Target, an antibiotic biosynthesis monooxygenase from Erythrobacteraceae: MIVVIGSFRIPPSMVDVMRPVMEAMMNGSRAEEGCIEYTYALDAFDPGLVRVIEKWRDKQALEAHLRTVHIAEWRAQCSALAVSDRELTGYETKDDGFHF

Starting antibody Fv: VH: EVQLVESGGGLVQPGGSLRLSCAASGFTFSQEAMHWVRQAPGKGLEWVAYIFTLIDKTSYADSVKGRFTISADTSKNTAYLQMNSLRAEDTAVYYCARDDMYEIFAFDYWGQGTLVTVSS VL: DIQMTQSPSSLSASVGDRVTITCRASQSINMLLAWYQQKPGKAPKLLIYSASTLYSGVPSRFSGSRSGTDFTLTISSLQPEDFATYYCQQSYSPPETFGQGTKVEIK

Here is the predicted structure of the unmutated complex.
Amino acid sequence: MIVVIGSFRIPPSMVDVMRPVMEAMMNGSRAEEGCIEYTYALDAFDPGLVRVIEKWRDKQALEAHLRTVHIAEWRAQCSALAVSDRELTGYETKDDGFHF
Amino acid sequence: EVQLVESGGGLVQPGGSLRLSCAASGFTFSQEAMHWVRQAPGKGLEWVAYIFTLIDKTSYADSVKGRFTISADTSKNTAYLQMNSLRAEDTAVYYCARDDMYEIFAFDYWGQGTLVTVSS
Amino acid sequence: DIQMTQSPSSLSASVGDRVTITCRASQSINMLLAWYQQKPGKAPKLLIYSASTLYSGVPSRFSGSRSGTDFTLTISSLQPEDFATYYCQQSYSPPETFGQGTKVEIK
């Protein structure tokens, strides 16, 4: 399993404009065959910071995600809406983890 | 500042080998893909190969498949192109390019190129 | 493999002219097309990605558009620094092929 964790910034004044754009990206990604989780979450204390959590079945699923129409549309919107400071880190897990 | 510096080009006879290096600075290999693109004298751009280091995926143009090998050493922040069984048609300037797979999905930074000449 | 057919192969224009360059993909590539500018002896520079999105620092006189598998680069008012060769490239499927290039020359 591939876990991707990271963040990006949007201008705090643009958060309401970005909500439907983020929702479209999450819905498109969650419909992909190899997507286990795809979540954008607003940081509770840092206005304009968005936390990113993704889980992919394997590396091939993650690469296929990068070539989708909905990510290409997302990239165009990010440029138009001044999204910045994107930082993502990927991890390959040895198992599905454990429940607490 | 992002920079890419190619090295290892030169004159080699047909059937010879060369190893090109692309030293990166201003970023660390993590979520980017690295590409090699060549340009024969007076000709257009030809995509050669890429490596996506996050997933260790490689791909090659048919014209070089089986002869060229792309690799990366993340500890040295350097990509490589091993070129074997070189032919006259491989004569070109070889560029390395960074592909920002997540934000842009295009080659946002290029090196200045290194010349490979394959001649008797 | 996806073929990218670029036209014209060359054109002559004057400063201030509107210049249009086209690129046709042999199959659907969605919007996964980039435009590059290259000057003699220099590496290419990214102008446009995702068919129509302007790369940071590129002048607004450059624009890109898509109609199905047909892609267009437009320079609305040609400047002296725009005399160069222009390439399209698809990134939909490896091999990530380039068009043949369009040389824009001073009339």

The site centres on a helical stretch of the target running from Lys59 to Arg75, with Arg86 in a nearby loop and Leu88 to Gly90 on a strand. Antibody residues carry H: or L: for the heavy or light chain, target residues have no prefix, and numbering is sequential along each chain. At the start, CDR-H2 faces Lys59, Glu63 and Leu66, CDR-H3 reaches from Leu66 across to Leu88, and the light chain gathers around Arg67, Val69 and Ala72. All structures and binding outcomes here are computed, with no experimental measurement behind them.

The first mutant is L:P94I, at a CDR-L3 proline that rests against Arg67. After this mutation, the predicted affinity for the target is far lower, and the starting design remains the running best. The mutant cannot be placed reliably on the target. Proline probably holds the loop in a shape that suits Arg67, which isoleucine would not enforce.

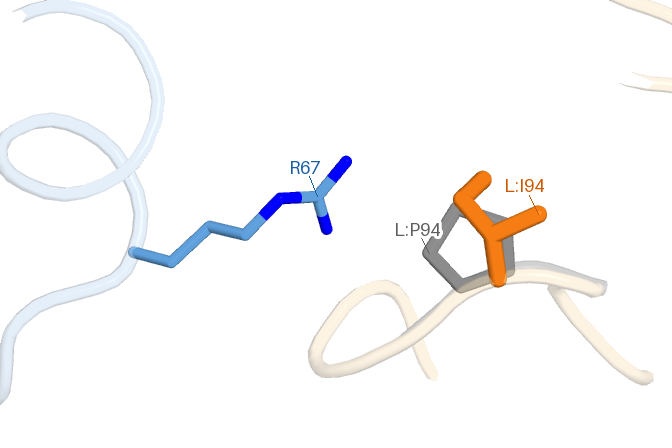
L:P94I beside Arg67, overlaid on the earlier pose, with the old side chain gray, the new one orange and target residues blue. Throughout, dashed lines are the polar contacts of just the one model drawn; the description keeps to bonds found in a majority of the models.

H:F105L changes a CDR-H3 ring lying against Leu66, Arg67 and Arg75. Here the mutation raises predicted binding and is carried forward. The leucine keeps both arginines but leaves Leu66. Elsewhere, H:Leu54 meets Leu88 and Thr89 and H:Lys57 meets Lys59, while H:Ile55 loses Glu63 and L:Tyr92 loses its backbone hydrogen bond to Arg67. The smaller side chain may let the antibody settle closer to the strand.

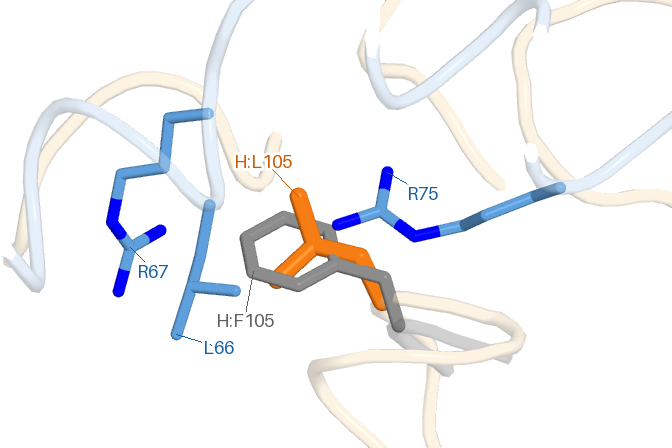
H:F105L with Leu66, Arg67 and Arg75.

In CDR-H2, H:F52V replaces a phenylalanine that covers Leu62 and Leu66. Predicted affinity is sharply reduced, so the mutation is dropped. No dependable pose emerges. Valine is hydrophobic too, but probably too short to reach this pair of leucines.

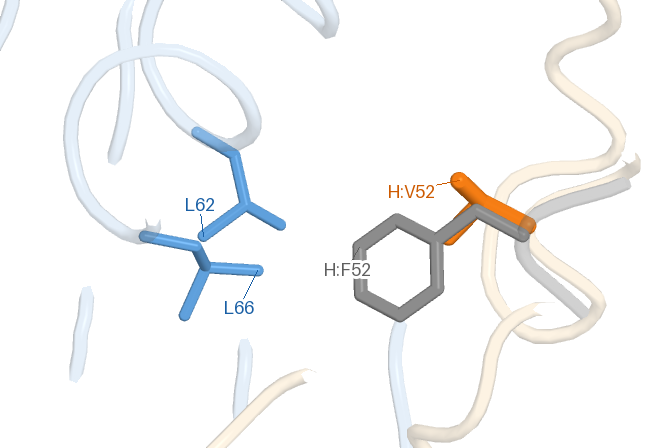
H:F52V overlaid on the earlier pose, with Leu62 and Leu66.

H:K57Y exchanges a lysine that lies along Lys59, Gln60 and Glu63 and forms a salt bridge to the glutamate. After the swap, the computed affinity is higher, and this mutant becomes the running best. Tyrosine packs against the same residues without the salt bridge. An exposed ion pair is often worth little, and a neutral ring may cover the helix better while removing a positive charge from beside Lys59.

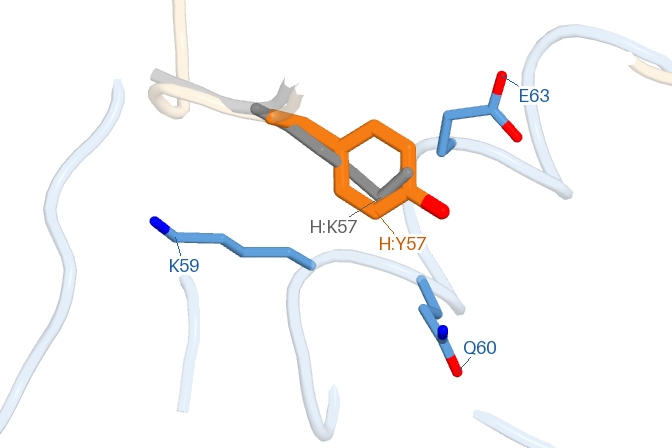
H:K57Y with Lys59, Gln60 and Glu63.

H:I104D puts a carboxylate in CDR-H3, where the isoleucine only grazes Arg75. This lowers predicted binding steeply and is not kept. Although the arginine offers an opposite charge, the model finds no convincing complex. So slight a contact hardly explains the loss; the isoleucine may instead support the loop's own structure.

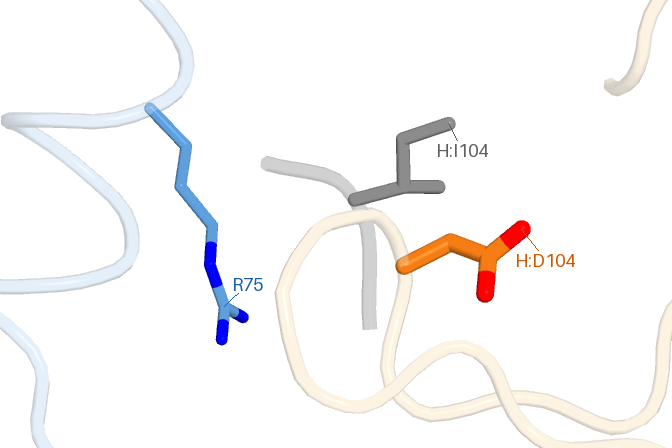
H:I104D next to Arg75.

H:Y57P replaces the tyrosine lying over Lys59, Gln60 and Glu63. Modelled affinity is greatly reduced, and the tyrosine stays. Proline just brushes Glu63. H:Gln31 loses its hydrogen bonds to the backbone of Arg86 and Leu88, and H:Leu54 comes off Leu88, although H:Ile55 now reaches Ile2 and H:Tyr102 hydrogen-bonds to Glu54. Proline likely both uncovers the helix and distorts CDR-H2.

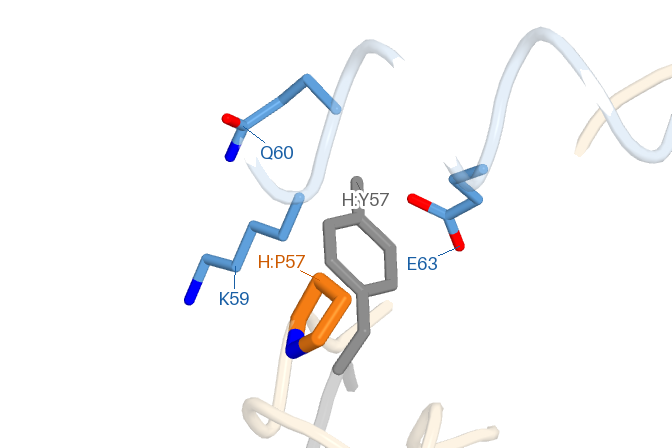
H:Y57P with Lys59, Gln60 and Glu63.

The next mutant combines H:L54F, H:Y57L, H:Y102S and L:E96D. H:Leu54 sits on Leu88, Thr89 and Gly90, and H:Tyr57 on the helix. H:Tyr102 touches Leu66, Arg86 and Leu88 and makes a backbone hydrogen bond to Arg75, while L:Glu96 pairs with Arg67. After these mutations, the expected affinity is much lower, and the set is discarded. There is no trustworthy pose. Losing the rings or shortening the acid could each hurt, but their effects cannot be separated.

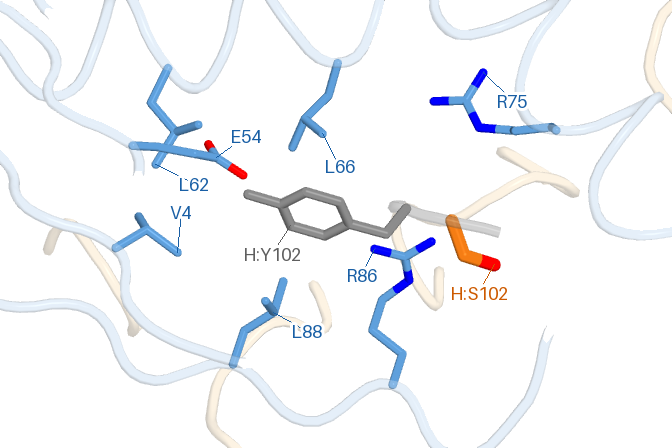
H:Y102S overlaid on the earlier pose, with target residues including Leu66, Arg75, Arg86 and Leu88.

L:S52N alters a CDR-L2 serine with no lasting target contact. Here predicted binding holds about steady, and the running best is unchanged. Asparagine makes no consistent contact either, presumably because the position lies outside the interface.

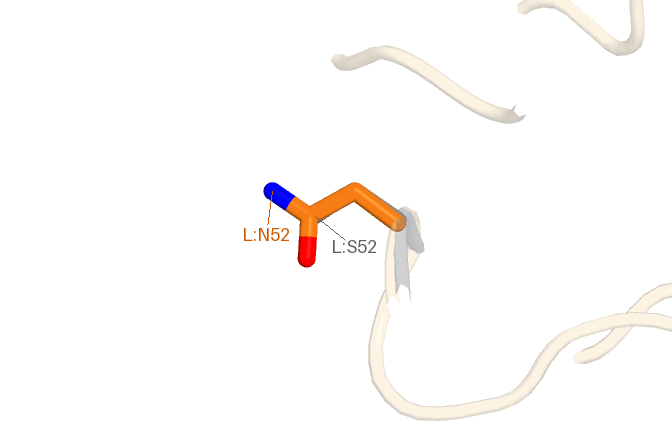
L:S52N, with no target residue near enough to draw.

H:Y57K comes together with L:N30K, L:M31P and L:P94L. The tyrosine covers Lys59, Gln60 and Glu63, L:Asn30 touches Val69, L:Met31 touches Ala72, and L:Pro94 meets Arg67. Predicted affinity is heavily reduced, and none of these is retained. H:Lys57 regains the Glu63 salt bridge but leaves Lys59 and Gln60. L:Lys30 still meets Val69, whereas L:Pro31 only skims Val69 and Ala72, and L:Leu94 only skims Glu63 and Arg67. H:Gln31 also loses Arg86, H:Tyr50 its packing on Glu63, and H:Leu54 its hold on Leu88. The loosening fits the earlier preferences for H:Tyr57 and L:Pro94, though no one mutation can be blamed.

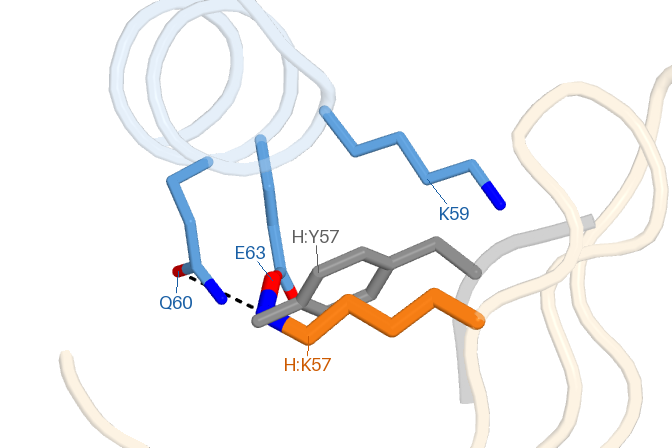
H:Y57K with Lys59, Gln60 and Glu63.

L:Y49S trims a framework tyrosine that has only a glancing contact with Ser79. Afterwards, the computed affinity is about the same, and the mutation is not adopted. Serine has no persistent target contact, which suggests that the touch on Ser79 contributes little.

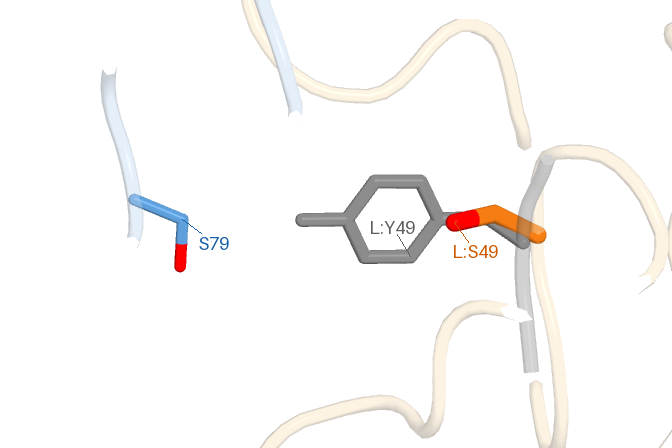
L:Y49S near Ser79.

Another mutant carries H:Y50Q, H:M101E, L:N30W and L:L32Q. H:Tyr50 packs against and hydrogen-bonds to Glu63, and H:Met101 lies on Leu66 with a backbone hydrogen bond to Arg75. L:Asn30 meets Val69, and L:Leu32 meets Arg67. Together the mutations lower predicted binding severely and are set aside. The binding mode becomes uncertain. A carboxylate against Leu66 is one plausible cost, but it is never tested alone.

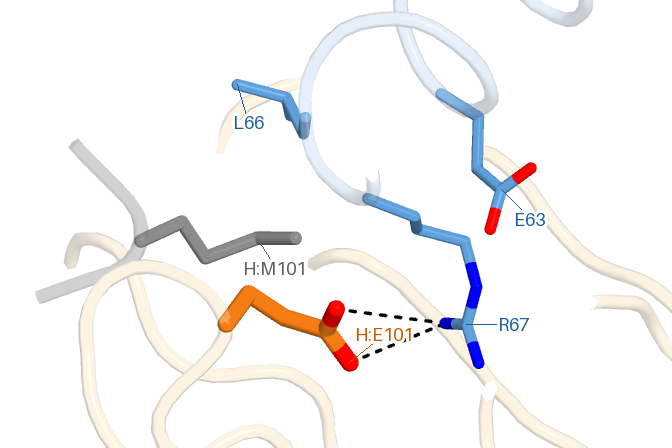
H:M101E with Glu63, Leu66 and Arg67.

H:F52W, H:D56N, H:E103V and L:L32F also arrive as a group. In the running best, H:Phe52 rests on Leu66, H:Asp56 makes a backbone hydrogen bond to Lys59, H:Glu103 forms a salt bridge with Arg86, and L:Leu32 touches Arg67. Predicted affinity is improved, and the whole group is carried forward. Tryptophan spans Leu62, Glu63 and Leu66, and phenylalanine spreads over Arg67, Thr68 and Ala72. H:Asn56 is left only lightly touching Lys59, as H:Val103 is with Arg75 and Arg86. The hydrogen bonds from H:Gln31 to Leu88 and from H:Tyr102 to Arg75 disappear. Broader aromatic packing may outweigh the lost polar contacts, but the credit belongs to the set.

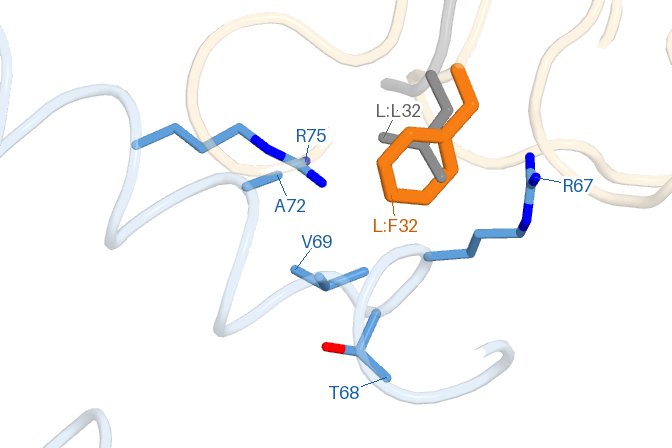
L:L32F with Arg67, Thr68, Val69, Ala72 and Arg75.

H:F107L changes a CDR-H3 residue that makes no regular contact with the target. After this mutation, the modelled affinity is essentially the same, and the phenylalanine stays. Leucine is also out of contact and probably fills the same structural role adequately.

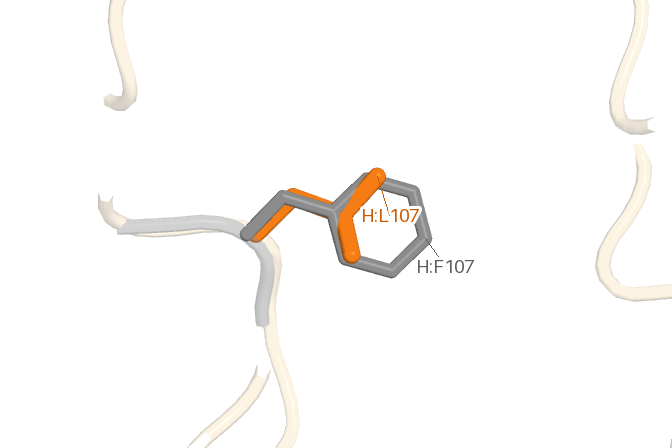
H:F107L, with no target residue close enough to show.

The next combination is H:I55W, H:Y102D, H:V103Y and L:F32E. H:Ile55 lies against Lys59 and Leu62, with a backbone hydrogen bond to the lysine. H:Tyr102 covers Leu66, Arg86 and Leu88, H:Val103 grazes Arg75 and Arg86, and L:Phe32 covers Arg67, Thr68 and Ala72. Here predicted binding falls a long way, and the running best stands. No credible pose is found. Acids replacing rings would give up nonpolar packing, and tryptophan may crowd the helix, but the individual costs are unknown.

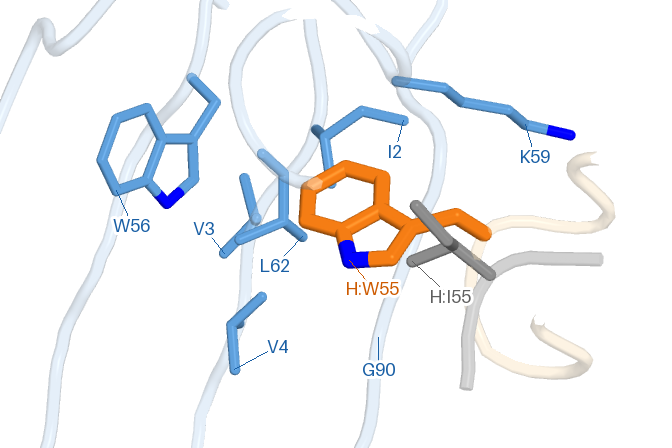
H:I55W overlaid on the earlier pose, with target residues including Ile2, Lys59, Leu62 and Gly90.

H:Y57D puts an acid in place of the ring over Lys59, Gln60 and Glu63. Expected affinity is reduced, so the tyrosine is retained. Aspartate still touches Lys59 but sits close to the like charge of Glu63. H:Tyr50 stops packing on Glu63, H:Tyr102 trades Arg86 for a hydrogen bond to Glu54, and L:Asn30 leaves Val69, while L:Tyr92 recovers its backbone bond to Arg67. Repulsion and poorer coverage of the helix are the likely causes.

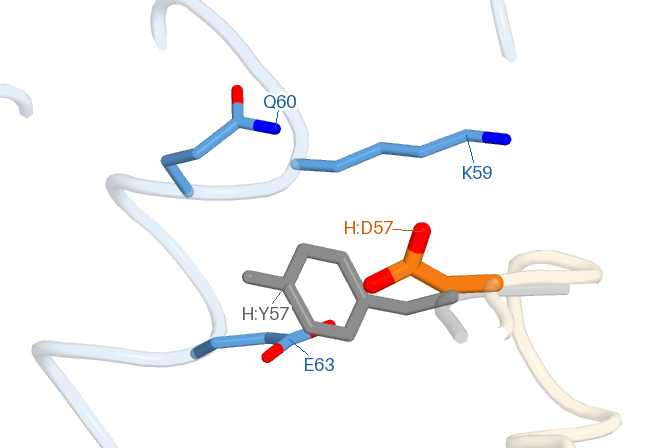
H:Y57D with Lys59, Gln60 and Glu63.

The best design overall carries H:F52W, H:D56N, H:K57Y, H:E103V, H:F105L and L:L32F. It is predicted to bind far better than the start, with moderate confidence in the modelled interface.

Final Fv: VH: EVQLVESGGGLVQPGGSLRLSCAASGFTFSQEAMHWVRQAPGKGLEWVAYIWTLINYTSYADSVKGRFTISADTSKNTAYLQMNSLRAEDTAVYYCARDDMYVILAFDYWGQGTLVTVSS VL: DIQMTQSPSSLSASVGDRVTITCRASQSINMFLAWYQQKPGKAPKLLIYSASTLYSGVPSRFSGSRSGTDFTLTISSLQPEDFATYYCQQSYSPPETFGQGTKVEIK

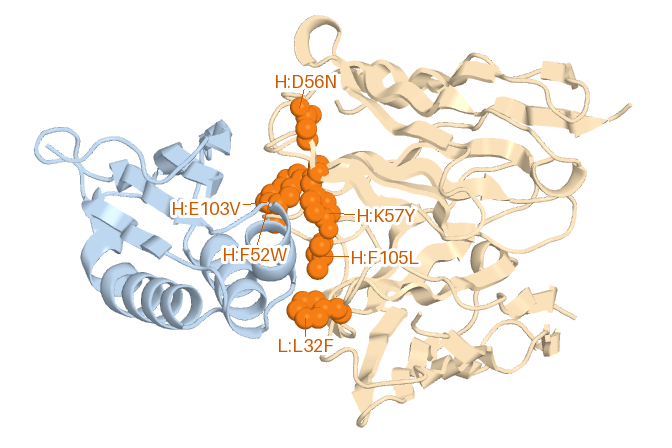
The final complex, with the target pale blue, the antibody pale orange and side chains that differ from the start as orange spheres.

For this target, the predictions favor broad, uncharged packing along the helix. They want a large aromatic at H:52 over Leu62 and Leu66, tyrosine at H:57 over Lys59, Gln60 and Glu63, and leucine rather than phenylalanine at H:105 against Arg67 and Arg75. Arg67 is also held by L:Pro94, the L:Glu96 salt bridge, a backbone hydrogen bond from L:Ser91, and L:Phe32, whose benefit is seen only within a group. H:Tyr50 at Glu63, H:Ile55 at Lys59, H:Met101 at Leu66, and H:Leu54 and H:Tyr102 at Leu88 are sensible to keep, though none is tested alone.

The predictions argue against a small side chain at H:52, proline or aspartate at H:57, aspartate at H:104, and replacing L:Pro94. The substitutions tried at L:49, L:52 and H:107 make little difference. A charge on the target does not by itself call for an opposite one, since the favored design gives up salt bridges to both Glu63 and Arg86.